Mutating a nanobody against the phosphohistidine phosphatase SixA

The starting design is a 125-residue nanobody modelled against SixA from the TACK group of archaea. All structures and binding outcomes here come from prediction, not from measurement.

Target: MRRLYIMQHGKAYPKEVDPDRKLTEEGIRETQAIARFLASKHVKISKIFHSGKTRARMTAEIIGEILNVKDIYEAEGLSPLDDPNIWARKVGEFDEDIMLVGHLPHLSKLVTVLLNVDREAVKIRYSGILCLLDEDGRWIIEWYVTPDLI

Starting nanobody: QVQLVESGGGVVQTGDSLMLSCTVSGHISNIKYTGWFRQTPRKQREFVAAISVKYGVEIYGNSVKGRFTVSRDNAKNMVYLRMNSLKPEDTAVYFCAVLESYYYDSRDPNYYDYWGQGTQVTVSS

The predicted pose of the binder on its target:
């Protein structure tokens, strides 16, 4: 069975404070904490894809270092307003466990498409990680972890 | 291996400003954070400030937030600590240090990989 990990970037500065919208210190700490938690549970991820926006790239790099994931790529289709069907189709092309690091509202819409439901099913938190399991051709929620629960 | 050299310390009066510099040289490609720490006799090293190398995220200790500014010049591989509104309590030896990993807390001196020799800052009342 294949797993798909969906992660929203960590807390970031508003554009008015930082034009690059880098992760805040809190966003870095929460991302480190969630990554260490996953490492302690021996979660294995083959590839990480991110939107290319600074906050998503920083998040992906922190996760990748802590989980020892070398294959980290910028990919189209993961920006806040992108068409969720792009990655809904693309995830089927992978024979390995991957992580997507992105943004709202895109990730919420992507999850809706993958679960085949009509409306928002998961409140995706900053640095939160949702694990979807491919069970006989359908994506189902295996678990969801957020920094405030660990 | 990485080498760090601090400069800019000295004796100043309460309310003065001072800028410390740290020159970072050697094998610098793996550095994630450059941090500033300070130490007084009989006390553990206190976190002062840090800056992430790639993204420039600034992190401050509670006792210096709003008074001190950390910055870097990537072209010169230099990191700076501008200290404003200095108090006698800021008297210490100031060290710069580098951390080569995102795994560890950038505020914790025990995880820093390389250290400078330190520069004395003395703030008279």
């Amino acid at each position: 069975m294949r797993r798909l990990y969906i992660m929203q970037h960590g807390k970031a500065y508003p554009k008015e404070v930082d034009p690059d919208r880098k992760l805040t210190e809190e966003g870095i700490r929460e991302t480190q904490a969630i990554a260490r938690f996953l490492a302690s549970k021996h979660v294995k991820i083959s590839k990480i894809f991110h939107s290319g926006k600074t906050r998503a790239r920083m998040t992906a790099e922190i996760i990748g270092e802590i989980l020892n994931v070398k294959d980290i790529y910028e990919a189209e289709g993961l920006s806040p307003l992108d068409d969720p069907n792009i990655w809904a189709r693309k995830v089927g092309e992978f024979d390995e466990d991957i992580m997507l690091v992105g943004h709202l509202p895109h990730l919420s819409k992507l999850v809706t498409v993958l679960l085949n439901v009509d409306r928002e099913a998961v409140k995706i938190r900053y640095s939160g990680i949702l694990c979807l399991l491919d069970e006989d051709g359908r994506w189902i929620i295996e678990w969801y972890v957020t920094p405030d629960l660990i | 291996q990485v080498q760090l050299v601090e400069s800019g310390g000295g004796v100043v009066q309460t309310g003065d400003s001072l800028m410390l510099s740290c020159t970072v040289s050697g094998h610098i490609s793996n550095i994630k954070y450059t941090g500033w720490f300070r130490q007084t006799p009989r006390k553990q090293r206190e976190f002062v400030a840090a800056i992430s190398v790639k993204y420039g995220v600034e992190i401050y200790g509670n006792s210096v937030k709003g008074r001190f500014t950390v910055s870097r010049d990537n072209a010169k591989n230099m990191v700076y600590l501008r200290m404003n509104s200095l108090k006698p309590e800021d008297t210490a030896v100031y060290f710069c240090a580098v951390l080569e990993s995102y795994y560890y807390d950038s505020r914790d001196p025990n995880y820093y990989d390389y250290w400078g020799q330190g520069t004395q800052v003395t703030v008279s009342s």

Residues are numbered sequentially along each chain, not by an antibody scheme. The nanobody meets a mostly helical surface. In its CDR2 loop, Lys54 forms a salt bridge with target Glu61, and Tyr55 hydrogen-bonds to that glutamate while resting against it, Thr54 and Met58. Nanobody Val57 lies against target Lys22 and Ile28, and nanobody Ile59 against target Glu25.

In CDR3, Tyr102 and Tyr103 cover target Glu61, Ile62, Glu65, Ile66 and Arg36. Nanobody Arg107 pairs with target Glu25, close to the like charge of target Arg29. Each step mutates the parent sequence, meaning the best design so far.

Q: What comes of changing tyrosine 104 to glutamine, in CDR3?

A: Affinity is expected to fall sharply. Tyr104 only grazes target Gln32, yet with glutamine no reliable pose is found. So light a contact does not explain the loss.

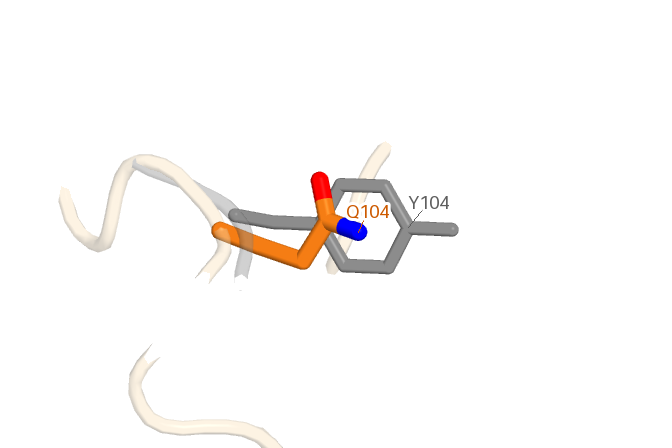
Tyrosine 104 to glutamine, overlaid on the parent's pose, with the old side chain gray, the new one orange and no target residue (blue in these close-ups) near enough to draw. Only one of the repeated predictions is pictured each time, with dashes for its possible hydrogen bonds; some don't hold up in repeat predictions, and the text doesn't count them.

Q: What about tyrosine 104 to phenylalanine?

A: Predicted affinity is about the same, and the parent sequence stays. Phenylalanine brushes target Gln32 as tyrosine does. Together with the glutamine result, this suggests that the ring matters, perhaps for shaping the loop, while the hydroxyl is dispensable.

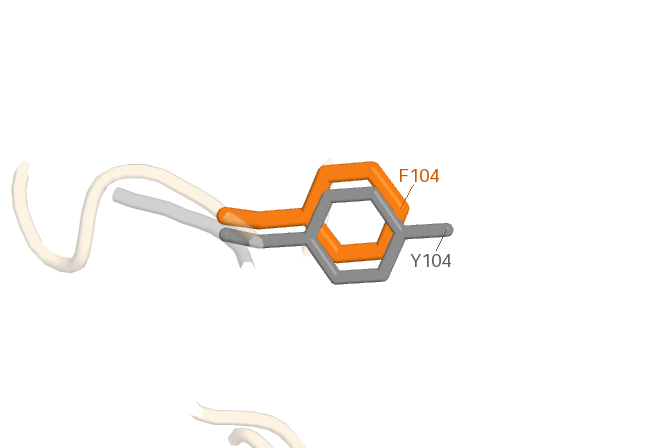
Tyrosine 104 to phenylalanine, with no target residue near enough to draw.

Q: Next door, how does tyrosine 103 to leucine fare?

A: It is expected to reduce affinity greatly. Tyr103 lies against target Arg36 and Ile66 and makes a backbone hydrogen bond with Arg36, whereas the leucine variant has no dependable pose. Hydrophobic character alone seems insufficient here.

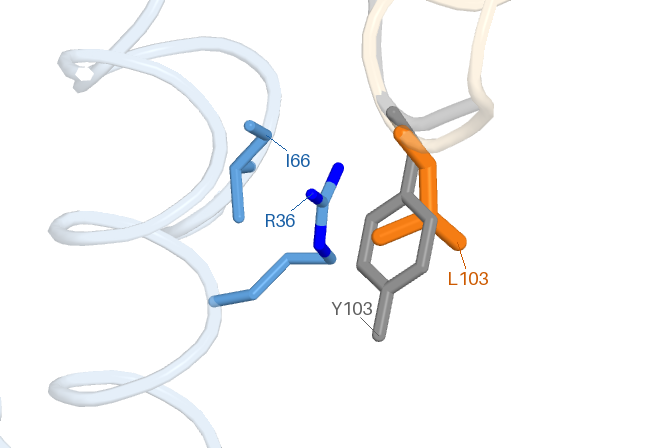
Tyrosine 103 to leucine, beside target Arg36 and Ile66.

Q: What does tyrosine 102 to lysine do?

A: A large loss of affinity is predicted. Tyr102 has a backbone hydrogen bond with target Gln32 and nestles among Glu61, Ile62 and Glu65. Lysine might seem suited to the two glutamates, but the variant cannot be placed reliably. Its thin, charged chain probably covers Ile62 poorly.

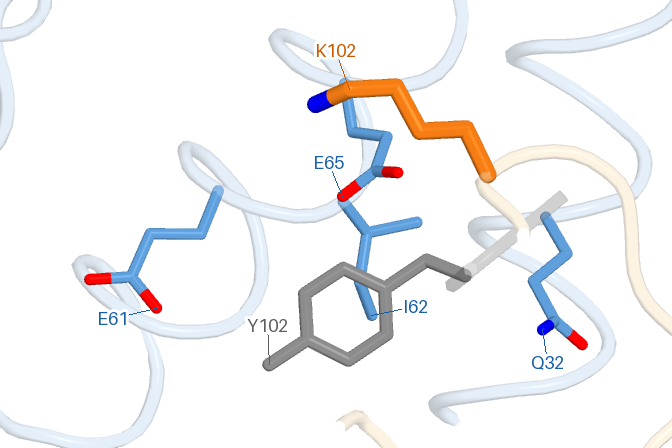
Tyrosine 102 to lysine, overlaid on the parent's pose, with target Gln32, Glu61, Ile62 and Glu65.

Q: And tyrosine 102 to tryptophan?

A: This is expected to enhance affinity, and Trp102 enters the parent sequence. It keeps the backbone bond with target Gln32 and the contacts with Ile62 and Glu65. It gives up Glu61, but reaches Ile28 and adds a backbone hydrogen bond with Glu65. The broader ring plausibly fills this partly nonpolar site better.

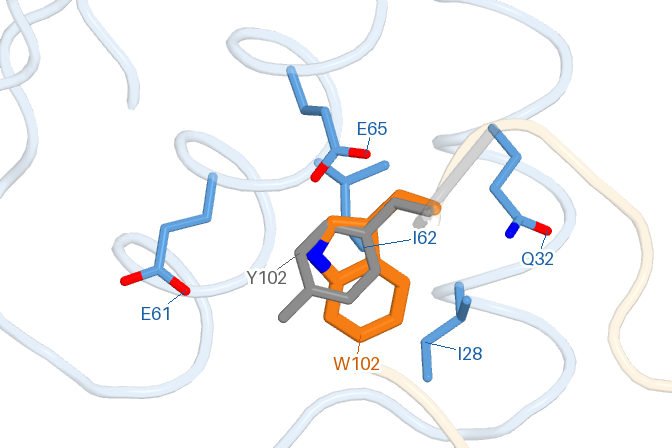
Tyrosine 102 to tryptophan, among target Ile28, Gln32, Glu61, Ile62 and Glu65.

Q: Further along CDR3, what follows from aspartate 113 to asparagine?

A: Expected affinity hardly moves, so the aspartate remains. Neither residue holds a lasting contact with the target, which may be why removing the charge matters so little.

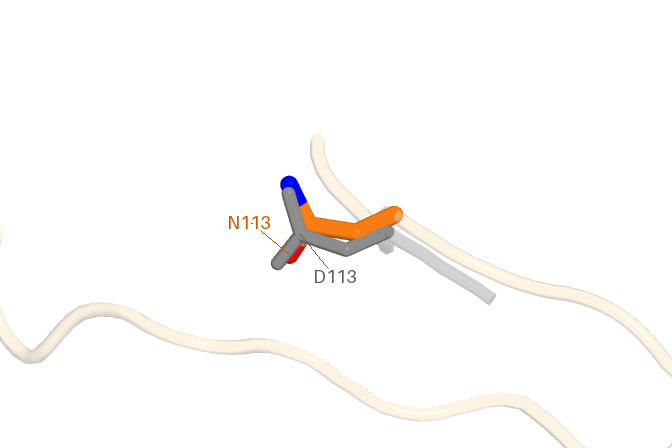
Aspartate 113 to asparagine, with no target residue near enough to draw.

Q: How does the design respond to tyrosine 103 to glutamate?

A: The mutation is expected to reduce affinity severely. Glutamate could in principle pair with target Arg36, but no trustworthy pose emerges. Opposite charge apparently cannot replace a ring spread over Arg36 and Ile66.

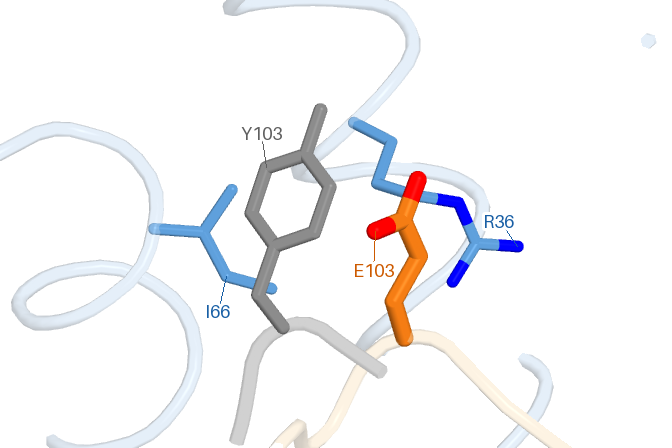
Tyrosine 103 to glutamate, beside target Arg36 and Ile66.

Q: In CDR2, what is the effect of isoleucine 59 to phenylalanine?

A: Predicted affinity drops steeply, and Ile59 stays. Phenylalanine keeps the contact with target Glu25 and adds Ile28, while nanobody Tyr33 gains a hydrogen bond to target Gln32. These additions do not account for the loss, though the bulkier ring may disturb the fit.

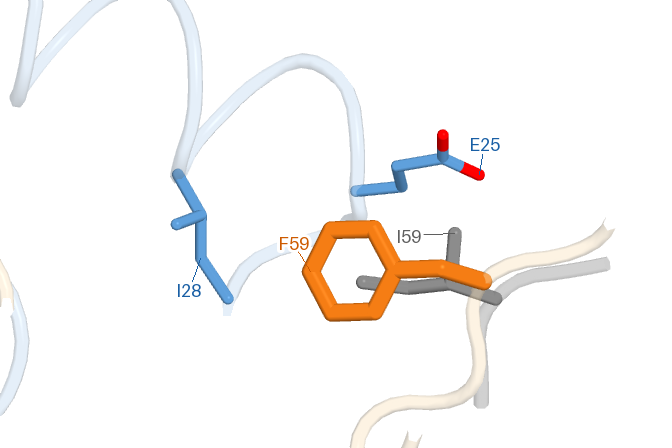
Isoleucine 59 to phenylalanine, beside target Glu25 and Ile28.

Q: What happens with tyrosine 103 to lysine?

A: A large reduction in affinity is expected, with no convincing pose. Lysine removes the ring from target Arg36 and Ile66 and would bring a positive charge near the arginine. Since glutamate also fares badly, the missing ring is the likelier shared cause.

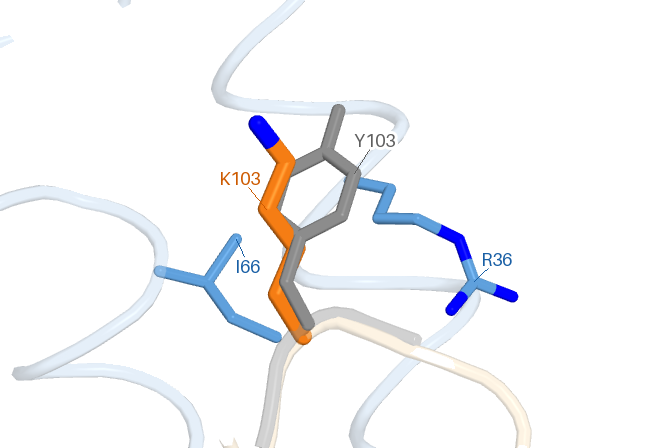
Tyrosine 103 to lysine, overlaid on the parent's pose, with target Arg36 and Ile66.

Q: In CDR1, what does tyrosine 33 to phenylalanine bring?

A: Affinity is expected to rise, and Phe33 joins Trp102 in the parent sequence. Tyrosine just skims target Ile28, and phenylalanine makes no persistent target contact, so the contacts leave the gain unexplained. The hydroxyl may be awkward to accommodate at the edge of a nonpolar patch.

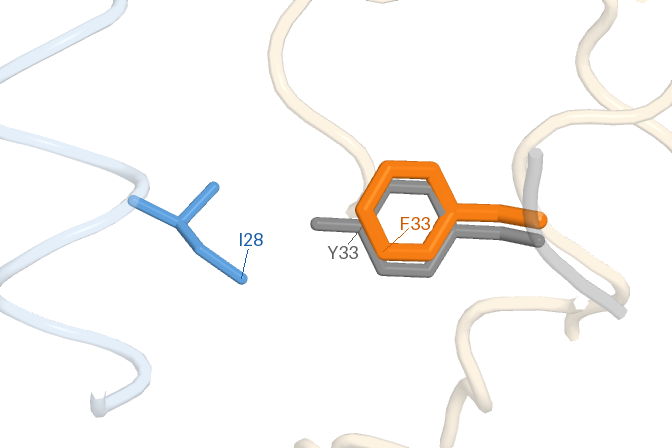
Tyrosine 33 to phenylalanine, near target Ile28.

Q: How does tyrosine 103 to glycine turn out?

A: It is expected to reduce affinity heavily, and the pose becomes uncertain. Glycine leaves no side chain to cover target Arg36 and Ile66, and it may also loosen the loop that makes the backbone bond with Arg36.

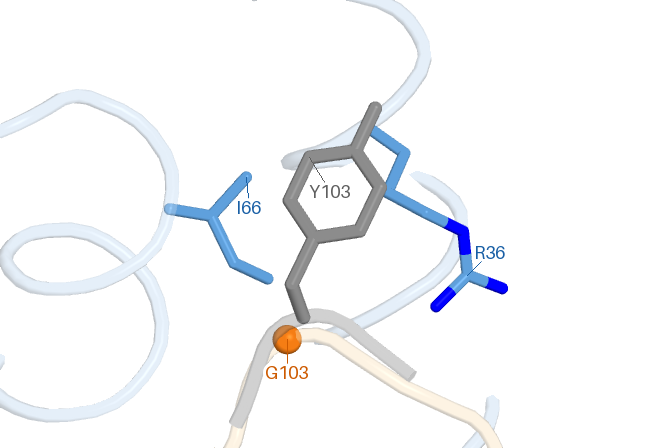
Tyrosine 103 to glycine, beside target Arg36 and Ile66.

Q: What results from serine 52 to valine, in CDR2?

A: This step is expected to enhance affinity greatly, and Val52 is carried forward. Serine has no stable target contact. Valine lightly meets target Ile28, while nanobody Trp102 loses its own contact there. That small exchange hardly explains so large a gain, but a branched, nonpolar side chain may firm up CDR2 and suit Ile28 better than a hydroxyl does.

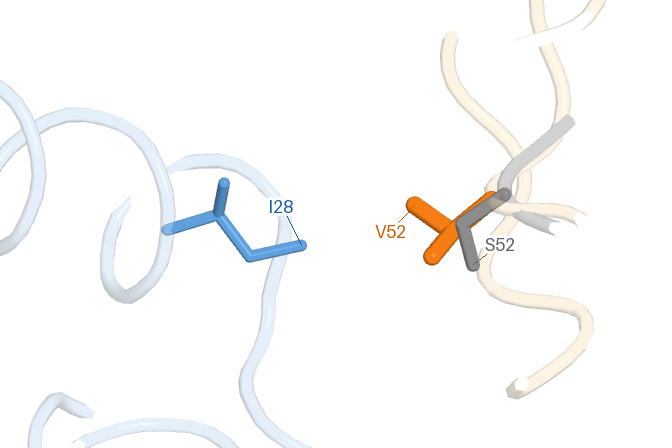
Serine 52 to valine, near target Ile28.

Q: In the same loop, what about tyrosine 55 to leucine?

A: Much weaker binding is predicted. Tyr55 touches target Thr54, Met58 and Glu61 and hydrogen-bonds to the glutamate, but leucine retains only Met58. The salt bridge from nanobody Lys54 to target Glu61 also disappears, suggesting that the tyrosine helps hold its neighbor in place.

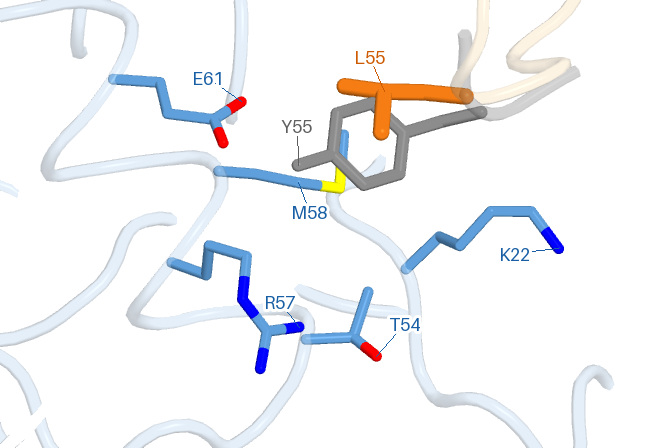
Tyrosine 55 to leucine, with target Lys22, Thr54, Arg57, Met58 and Glu61.

Q: And tyrosine 55 to asparagine?

A: Expected affinity falls a long way, and no pose can be trusted. Asparagine can form hydrogen bonds, but it is probably too short to reach target Glu61 while covering Thr54 and Met58. Tyrosine seems to supply both the reach and the surface.

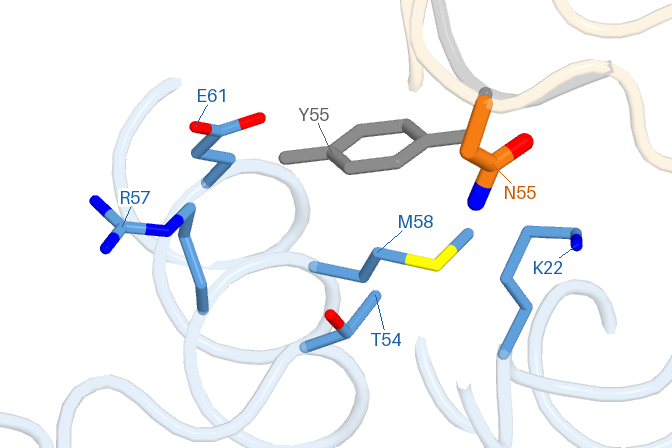
Tyrosine 55 to asparagine, overlaid on the parent's pose, with target Lys22, Thr54, Arg57, Met58 and Glu61.

Q: Back in CDR3, what comes of tyrosine 103 to histidine?

A: Affinity is expected to stay roughly level, so Tyr103 is kept. Histidine preserves the backbone bond with target Arg36 and the contact with Ile66, but leans on Glu65 in place of Arg36. Nanobody Ser101 also gains a hydrogen bond to target Glu65. Histidine is the only aromatic replacement tried here and the only one tolerated, which points to a need for a flat ring.

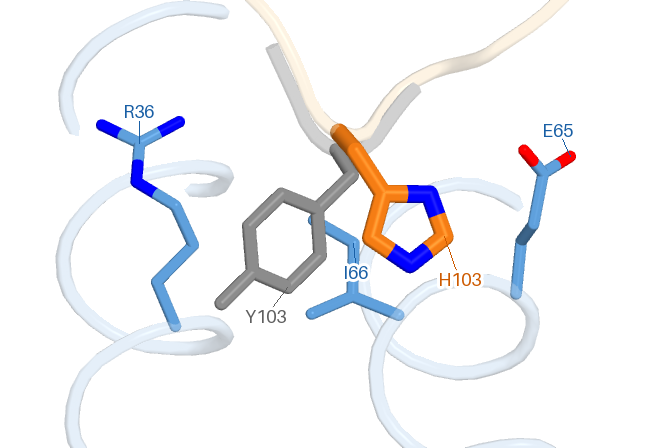
Tyrosine 103 to histidine, with target Arg36, Glu65 and Ile66.

Q: In CDR2, what does valine 57 to aspartate do?

A: The mutation is expected to reduce affinity considerably, and Val57 stays. Aspartate still touches target Lys22 and Ile28 and adds Met58, but forms no salt bridge with the lysine. Pressing an unpaired charge against nonpolar side chains is the probable cost.

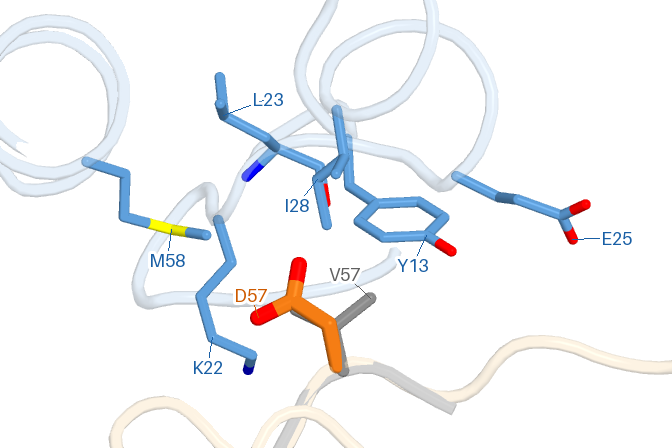
Valine 57 to aspartate, with target Tyr13, Lys22, Leu23, Glu25, Ile28 and Met58.

The best design carries tyrosine 33 to phenylalanine, serine 52 to valine and tyrosine 102 to tryptophan, and is expected to bind far more strongly than the start.

Final nanobody: QVQLVESGGGVVQTGDSLMLSCTVSGHISNIKFTGWFRQTPRKQREFVAAIVVKYGVEIYGNSVKGRFTVSRDNAKNMVYLRMNSLKPEDTAVYFCAVLESWYYDSRDPNYYDYWGQGTQVTVSS

In its confidently modelled interface, nanobody Lys32 forms a salt bridge with target Glu65, Trp102 extends to target Ile66, and Tyr104 makes a backbone hydrogen bond with target Gln32.

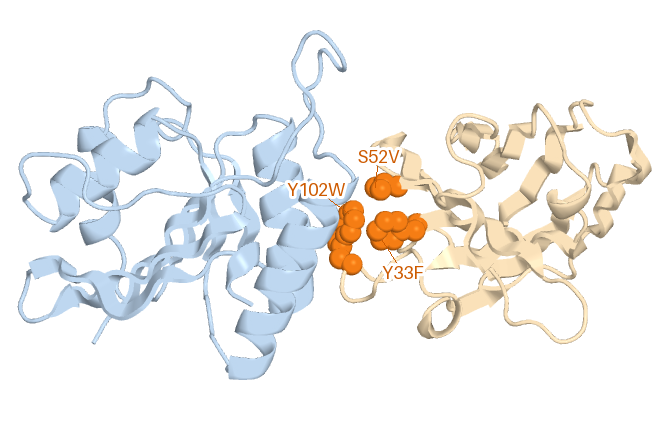
The final complex, with the target pale blue, the nanobody pale orange and the mutated side chains as orange spheres.

For this target, the predictions favor a row of aromatic residues in CDR3: tryptophan at 102 over target Ile62, Glu65 and Ile66, tyrosine or histidine at 103 beside target Arg36 and Ile66, and tyrosine or phenylalanine at 104. In CDR2 they favor tyrosine at 55 to reach target Glu61, with compact nonpolar side chains at 52, 57 and 59, near target Ile28 and Glu25. At 33 they prefer phenylalanine to tyrosine. Nanobody Lys32, Lys54 and Arg107 pair with target glutamates, though none is tested by mutation.

The predictions argue against nonaromatic residues at 55 and 102 to 104, even when a nearby target charge looks inviting, and against aspartate at 57 or a bulky ring at 59.